# Designing a minibinder for an XRE family transcriptional regulator

The target is an XRE family transcriptional regulator from Verrucomicrobiales, possibly just one domain of it.

Target sequence: MATRSLSKSFGGVVRAHRTKQNLTQEQVAERAGIHPTYVGMVERGERNCSLDIAAEIATALEVPLSQLVEEAEVSQRKKAIPVNRKGRQL

Starting minibinder: QNRLPEFESEDEFIRFLVREMRKNPRLDGSDIYYVFEYIREGEVELDRDLARELRWLARRFLRENRRNRSPYTRRYRREIRRDLRYAERVLQ

In silico complex, binder last:
């Protein structure tokens, strides 16, 4: 019954959407009104973002927050998006 | 439709990400670093095809950001030079 962190799964989903849309972390941060370092932390699952921050990121990605959360839950159950097990953090 | 593919494995996800990065007009060093971190931890084999793609991405990132002074970009240059050498060793 190993449980992968939803925050890590959410971060992976955000990274996948951002890359698919040809955006950098700096560009998402600008659209969302948050610091680029914070976007990186969210994507690596190092910080549990508030619902409001998650919503701003969803708006920046032009993807409904409900879809991001659904995709994160699917990923969490399937364990198909890698999570950092030992991190050198940047 | 903006939905992500349903990935069946970490390998499938990593290869999807590499393909999307190849299309990006502006590479993000955090993505290249992320992929190499996963490979270094042994979750995806760095076969010759993947090594060629990552070499290309790493070289492109370093070329395009040689004089970029953004702290968010600069932090990745050193790490990606190391990652490039790893991909090059696989290809030699």
């Amino acid at each position: 019954m190993a449980t992968r962190s939803l925050s890590k799964s959410f971060g992976g989903v955000v990274r996948a959407h951002r890359t698919k849309q040809n955006l950098t972390q700096e560009q998402v941060a600008e659209r969302a009104g948050i610091h680029p370092t914070y976007v990186g932390m969210v994507e690596r699952g190092e910080r549990n973002c508030s619902l409001d921050i998650a919503a701003e990121i969803a708006t920046a990605l032009e993807v409904p927050l409900s879809q991001l959360v659904e995709e994160a839950e699917v990923s969490q159950r399937k364990k198909a998006i890698p999570v950092n097990r030992k991190g050198r953090q940047l | 439709q903006n939905r992500l593919p349903e990935f069946e494995s970490e390998d499938e996800f990593i290869r999807f990400l590499v393909r999307e990065m190849r299309k990006n007009p502006r590479l993000d060093g955090s993505d290249i670093y992320y992929v190499f971190e996963y490979i270094r931890e042994g979750e995806v084999e760095l076969d010759r095809d993947l090594a060629r793609e990552l070499r290309w991405l790493a070289r492109r990132f370093l070329r395009e950001n040689r004089r970029n002074r953004s702290p968010y970009t600069r932090r990745y240059r050193r790490e990606i030079r190391r990652d490039l050498r790893y991909a090059e060793r696989v290809l030699q």

Nothing here is measured in a lab: every structure and outcome is a computational prediction.

## Position 31 and the edges of the interface

Round 1. Binder E20 rests against target T19 and K20. Binder D31, in helix 2, forms salt bridges with target R15 and R18 and hydrogen-bonds to T19. Should we expect E20Y with D31E to leave binding intact, or change it?

Result: Change it, much for the worse, by prediction. No reliable complex emerges, and the starting design remains the baseline. Glutamate keeps the charge but may reach too far for this site, though E20Y could also be responsible.

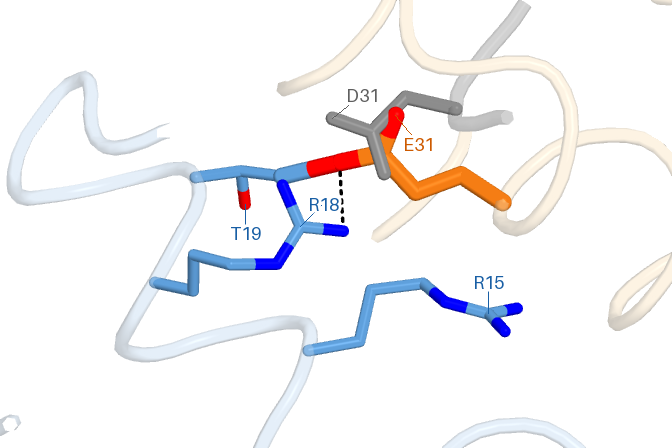
D31E beside target R15, R18 and T19, with the old side chain gray, the new one orange and target residues blue. These views use one predicted model apiece and draw its polar contacts as dashes; the text goes by what most predictions agree on, which may be fewer bonds.

Round 2. Binder F16 only grazes target A16, while D31 holds the arginine pair. Were the binder to carry F16L and D31Y, how would it fare?

Result: Likely far worse than the baseline, with no dependable placement on the target. Tyrosine removes the charge that suits the arginines, a plausible cause, although F16L is not tested separately.

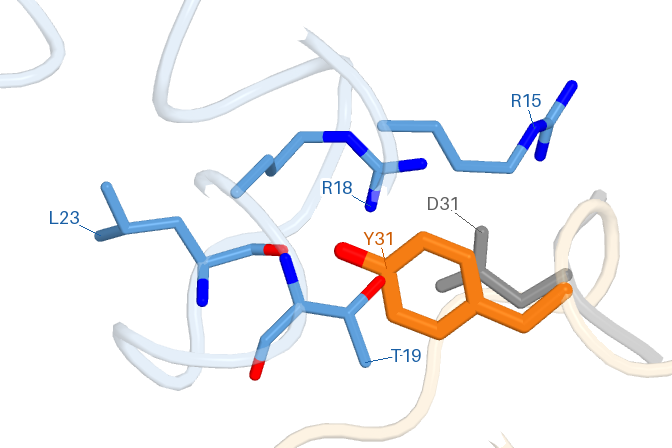
D31Y overlaid on the earlier pose, with target R15, R18, T19 and L23.

Round 3. Binder Y72, in helix 4, lies against target E26, P36 and T37. Is Y72E a neutral change?

Result: Yes, it is predicted to be about neutral, and the baseline stays. E72 makes no lasting contact and the binder shifts. Its E10 trades target A80 and P82 for a salt bridge with K79, and its L17 meets target A16 as F13 leaves it. The ring at 72 appears dispensable.

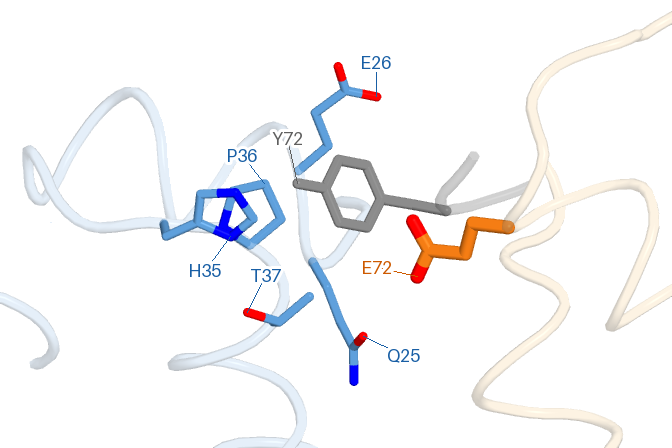
Y72E near target Q25, E26, P36 and T37.

Round 4. Binder loop residue N24 touches target N22, and binder E41 just brushes target N84 and R85. Up, down or flat: binding after N24L and E41D?

Result: Sharply down, in the prediction. L24 still touches N22, while D41 has no stable partner. The binder shifts and sheds much the same packing as in round 3, so the contacts do not explain this drop.

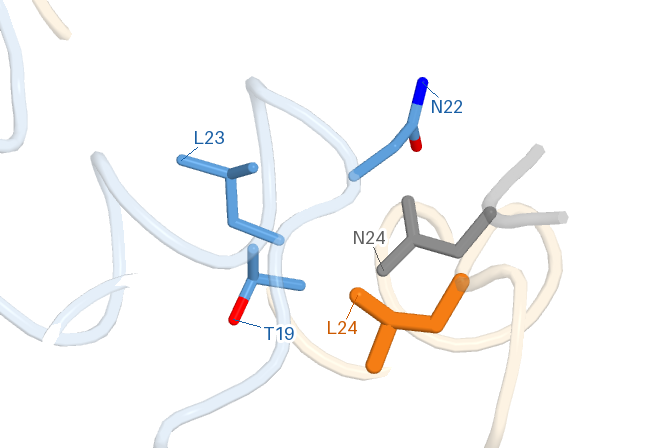
N24L beside target T19, N22 and L23.

## The aromatic side chains and the loop into helix 2

Round 5. Binder F13, in helix 1, nestles against target A16, I81 and P82. Binder Y34 lies along target R15 and hydrogen-bonds to the backbone of P82. Should we expect F13L with Y34L to preserve binding?

Result: No, predicted binding is far worse, and no convincing complex forms. Leucine is hydrophobic but lacks a ring's broad face, which either position may need.

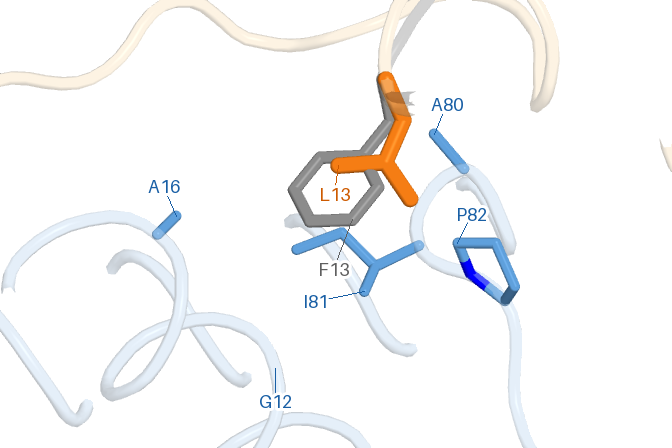
F13L overlaid on the earlier pose, with target G12, A16, I81 and P82.

Round 6. Besides F13 on its hydrophobic patch, the binder has Y33 against target L90 and E37 in a salt bridge with target R88. How would it fare with F13I, Y33F and E37R?

Result: Likely far worse than the baseline; its position on the target becomes uncertain. Isoleucine may fill the patch poorly, and arginine would face a like charge, but the effects cannot be separated.

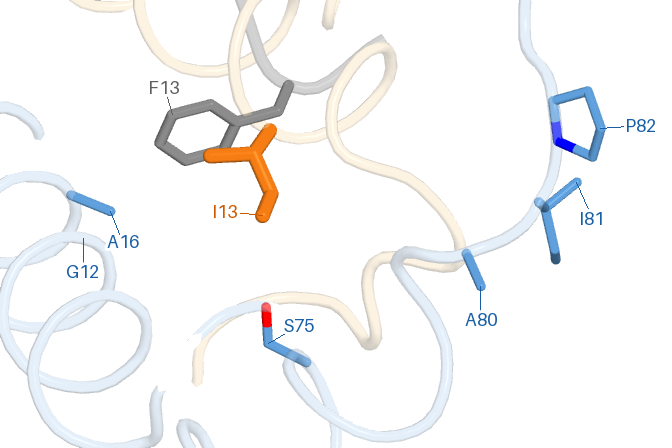
F13I among target G12, A16, I81 and P82.

Round 7. Binder D31 engages target R15, R18 and T19. Is D31W, by itself, neutral?

Result: No, it is predicted to be highly detrimental, leaving no trustworthy pose. This time position 31 alone is responsible. Given the glutamate and tyrosine variants too, the site probably wants a side chain both short and acidic.

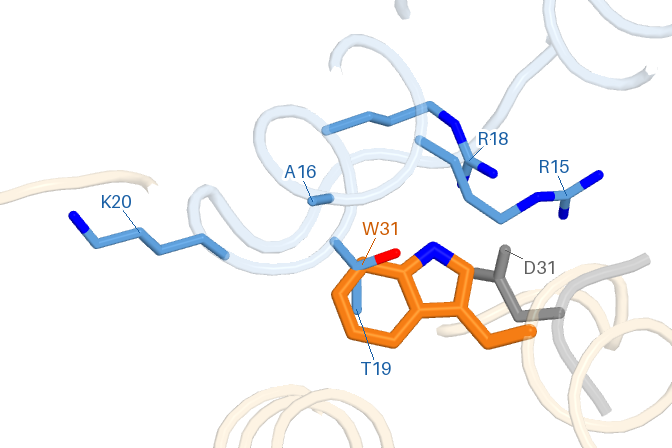
D31W overlaid on the earlier pose, with target R15, R18 and T19.

Round 8. Binder S30 hydrogen-bonds to target R15 and Q25, F16 skims target A16, and N24 touches target N22. Up, down or flat after F16K, N24T and S30W?

Result: Far down, by prediction, with no settled binding arrangement. Tryptophan may crowd the polar site that serine fits, though either companion mutation could contribute.

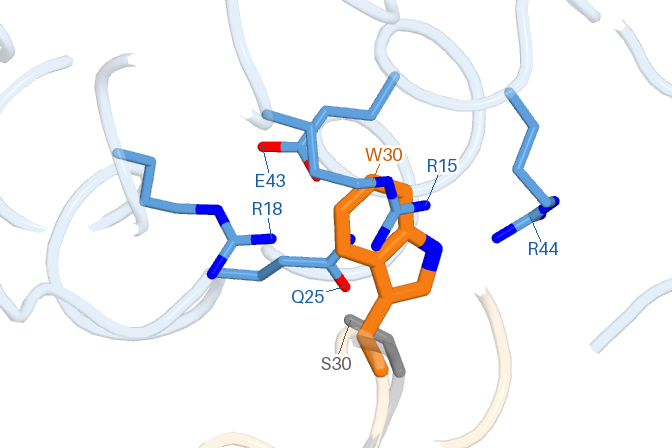
S30W overlaid on the earlier pose, with target R15, R18 and Q25.

Round 9. Binder F13 contacts target A16, I81 and P82, and binder E37 pairs with target R88. Should we expect F13I with E37K to change binding?

Result: Yes, predicted binding is much worse, and no reliable complex appears. As in round 6, a lost ring coincides with a reversed charge, so either may be the cause.

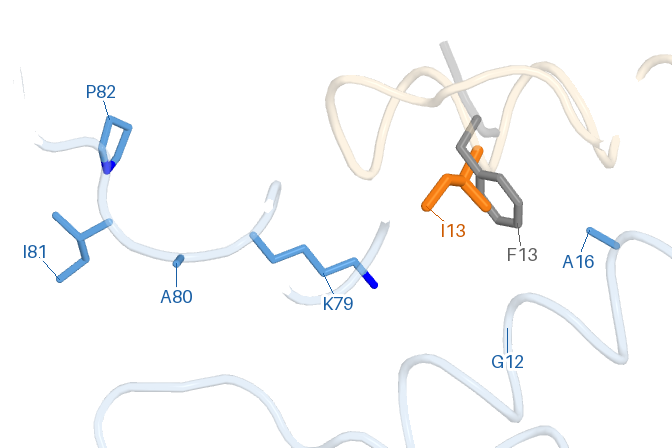
F13I with target G12, A16, K79, I81 and P82.

Round 10. Binder F13 and Y34 both reach target P82, while binder loop residue S70 hydrogen-bonds to target E26. Were the binder to carry F13Q, Y34W and S70Y, how would it fare?

Result: Likely far worse than the baseline, without a credible pose. Glutamine brings a polar group to a hydrophobic patch and the other mutations add bulk; any of these could disturb the fit.

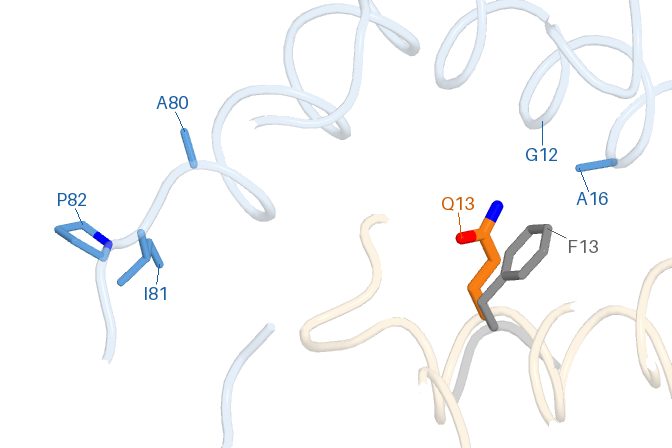
F13Q near target G12, A16, I81 and P82.

Round 11. Binder D28, in the loop before helix 2, forms a salt bridge with target R18, touches T24 and hydrogen-bonds to the backbone of Q25. Is D28L neutral?

Result: No, this single mutation is predicted to be very damaging, and the binder finds no definite placement. Leucine is similar in size but can make neither polar interaction, suggesting that the carboxylate is what matters.

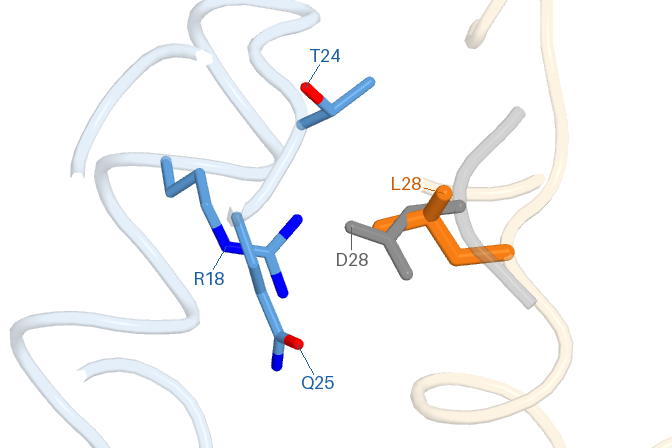
D28L beside target R18, T24 and Q25.

Round 12. Binder Y34 spans target R15 and P82, and binder E37 pairs with target R88. Up, down or flat after Y34N and E37V?

Result: Steeply down, in the prediction, with no dependable complex. Asparagine offers less surface to the arginine and valine cannot form a salt bridge; either loss could matter. The baseline is still the starting design.

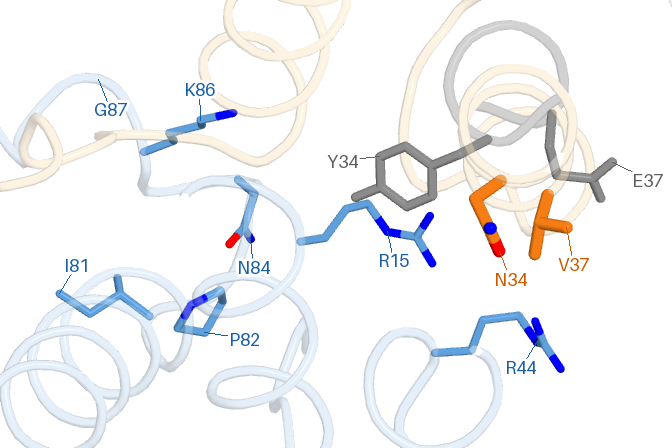
Y34N and E37V with target R15, P82, N84 and K86.

## The target's tail and the binder residues around it

Round 13. Binder E43, in the loop after helix 2, forms a salt bridge with R85 in the target's C-terminal tail. Should we expect E43F to leave binding intact, or change it?

Result: Change it, for the better, by prediction, and this becomes the baseline. F43 lies against target V83, N84 and R85. Binder Y38 gains packing on V83 and a hydrogen bond to the backbone of N84, while binder R26 loses its salt bridge to target E26. In this setting, broader contact with the tail may outweigh the lost charge pairs.

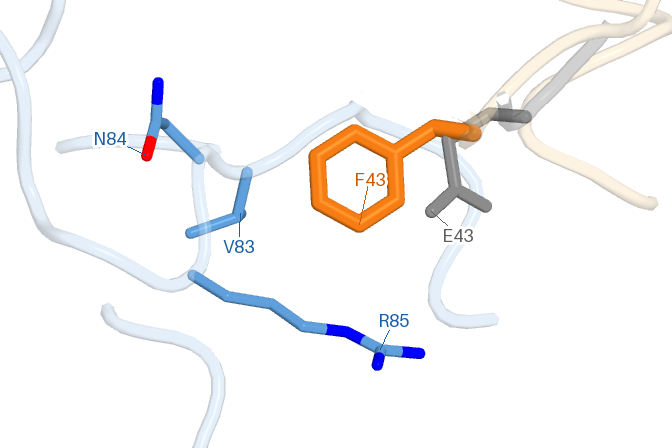
E43F beside target V83, N84 and R85.

Round 14. Binder F13 now touches target G12, A16, I81 and P82, while W56, in helix 3, has no regular target contact. How would the binder fare with F13Y and W56E?

Result: Likely better than the baseline, which it replaces. Y13 keeps the packing on G12, I81 and P82 and adds a hydrogen bond to the backbone of G12, while binder F7 takes up target A16. E56 stays off the interface. The new hydroxyl is an appealing explanation, but W56E may help indirectly.

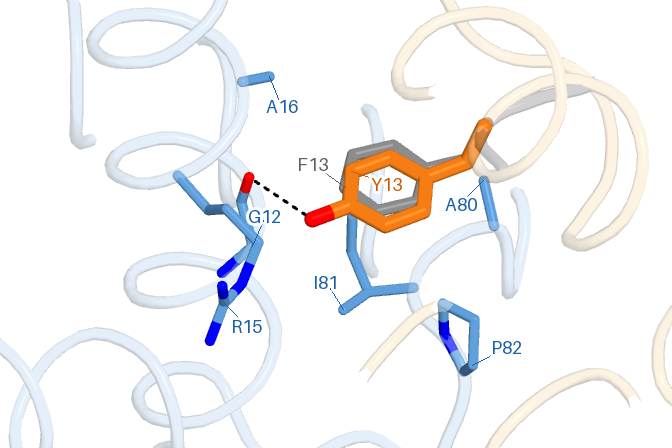
F13Y among target G12, A16, I81 and P82.

Round 15. Binder Y13 links target G12 with I81 and P82. Is Y13L neutral?

Result: No, it is predicted to be strongly detrimental. L13 merely brushes target K79, and binder F7 and E10 lose packing too. Since only position 13 changes, this supports a need for an aromatic ring there, consistent with the earlier leucine, isoleucine and glutamine variants.

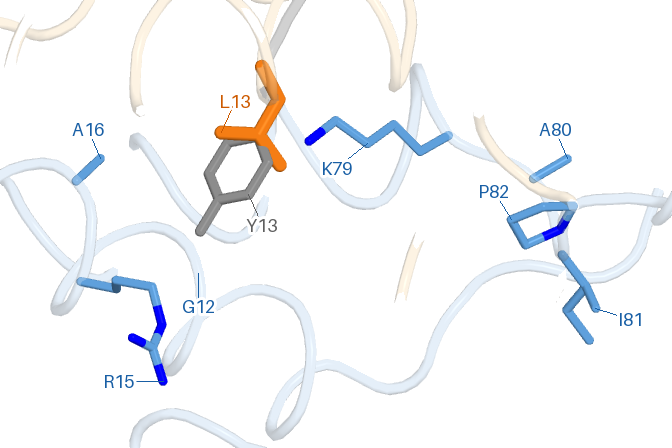
Y13L with target G12, K79, I81 and P82.

Round 16. Binder S30 hydrogen-bonds to target R15 and Q25, and binder E37 now rests on target L90. Up, down or flat after S30A and E37V?

Result: Far down, by prediction, with no convincing pose. Alanine adds no bulk, so serine's hydroxyl may matter. However, valine is also a poor helix former and could be the cause.

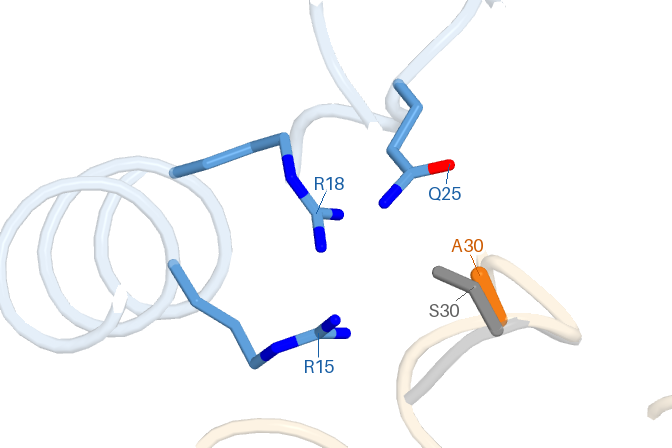
S30A overlaid on the earlier pose, with target R15, R18 and Q25.

Round 17. Binder N2 makes hydrogen bonds with target H17 and the backbone of E62. Binder E10 pairs with target R4 and lies against A80 and P82. Should we expect N2L with E10D to preserve binding?

Result: No, predicted binding is worse, and the round 14 baseline stays. L2 trades its hydrogen bonds for contact with target K20. D10 forms salt bridges with target R4 and K79 but gives up the packing, and binder Y13 loses target I81. Aspartate may be too short to support the tail, though N2L could share the blame.

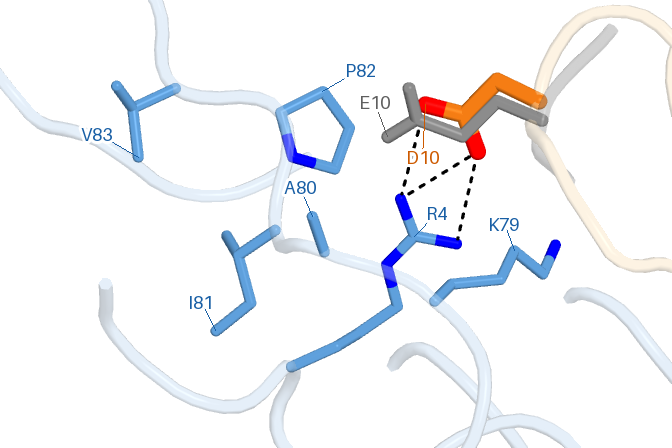
E10D near target R4, K79, A80 and P82.

Round 18. Binder Y38 touches target P82, F43 touches target P82 and V83, and A87, in helix 4, has no lasting contact. Were the binder to carry Y38L, F43E and A87V, how would it fare?

Result: Likely better than the baseline, and all three mutations are kept. L38 meets target P82 and N84, E43 restores the salt bridge with R85, and V87 stays off the target. Binder E37 gains a hydrogen bond to target N84, and binder E41 reaches K86. The tail seems to accept either a ring or an acid at 43, depending on the surroundings; no single mutation can be credited.

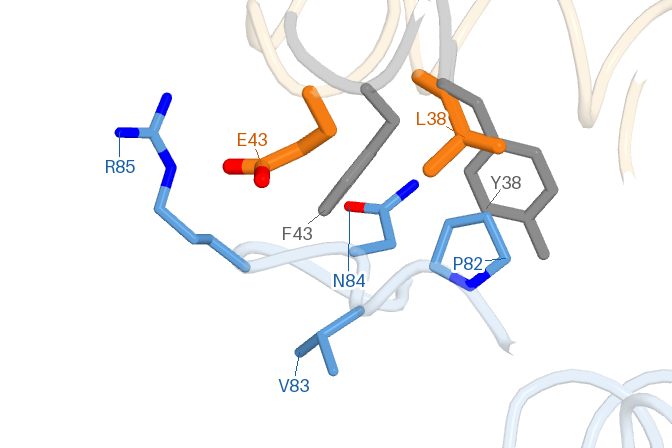
F43E and Y38L with target P82, V83, N84 and R85, the old binder overlaid on the new pose.

## The whole interface

The round 18 design is the best overall, with a confidently modelled interface and far better predicted binding than the start. It carries F13Y, Y38L, W56E and A87V, with position 43 back to glutamate.

Final minibinder: QNRLPEFESEDEYIRFLVREMRKNPRLDGSDIYYVFELIREGEVELDRDLARELRELARRFLRENRRNRSPYTRRYRREIRRDLRYVERVLQ

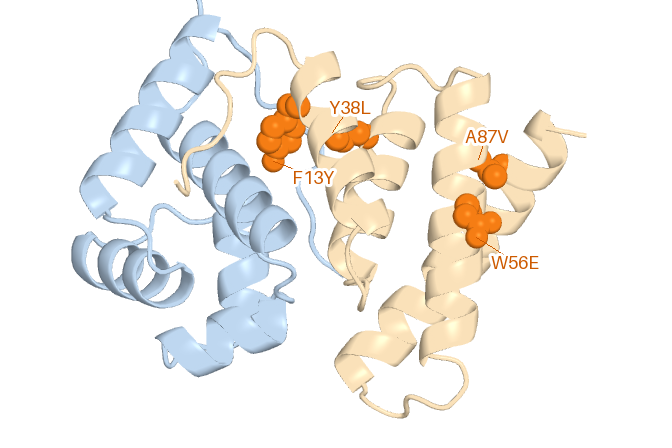
The final complex, with the target pale blue, the binder pale orange and side chains that differ from the start as orange spheres.

What does this target want from a binder? The predictions favor aspartates at binder 28 and 31, facing the polar patch of target R15, R18, T19 and Q25. They also favor an aromatic ring at binder 13 against target G12, I81 and P82, with tyrosine adding a backbone hydrogen bond. Single mutations support all three positions.

With less certainty, since these change only in combination, the predictions favor keeping binder S30 by target Q25, Y34 on target R15, and E10 by target R4 and P82. Along the target's basic tail, they favor L38 flanked by acidic side chains at 37 and 43, although phenylalanine can also serve at 43. Binder Y72 appears replaceable.

The changes to avoid, by these predictions, are a hydrophobic residue at 28, a bulky one at 31 and loss of the ring at 13. Lengthening the acid at 31, shortening it at 10 or putting a positive charge at 37 also looks risky.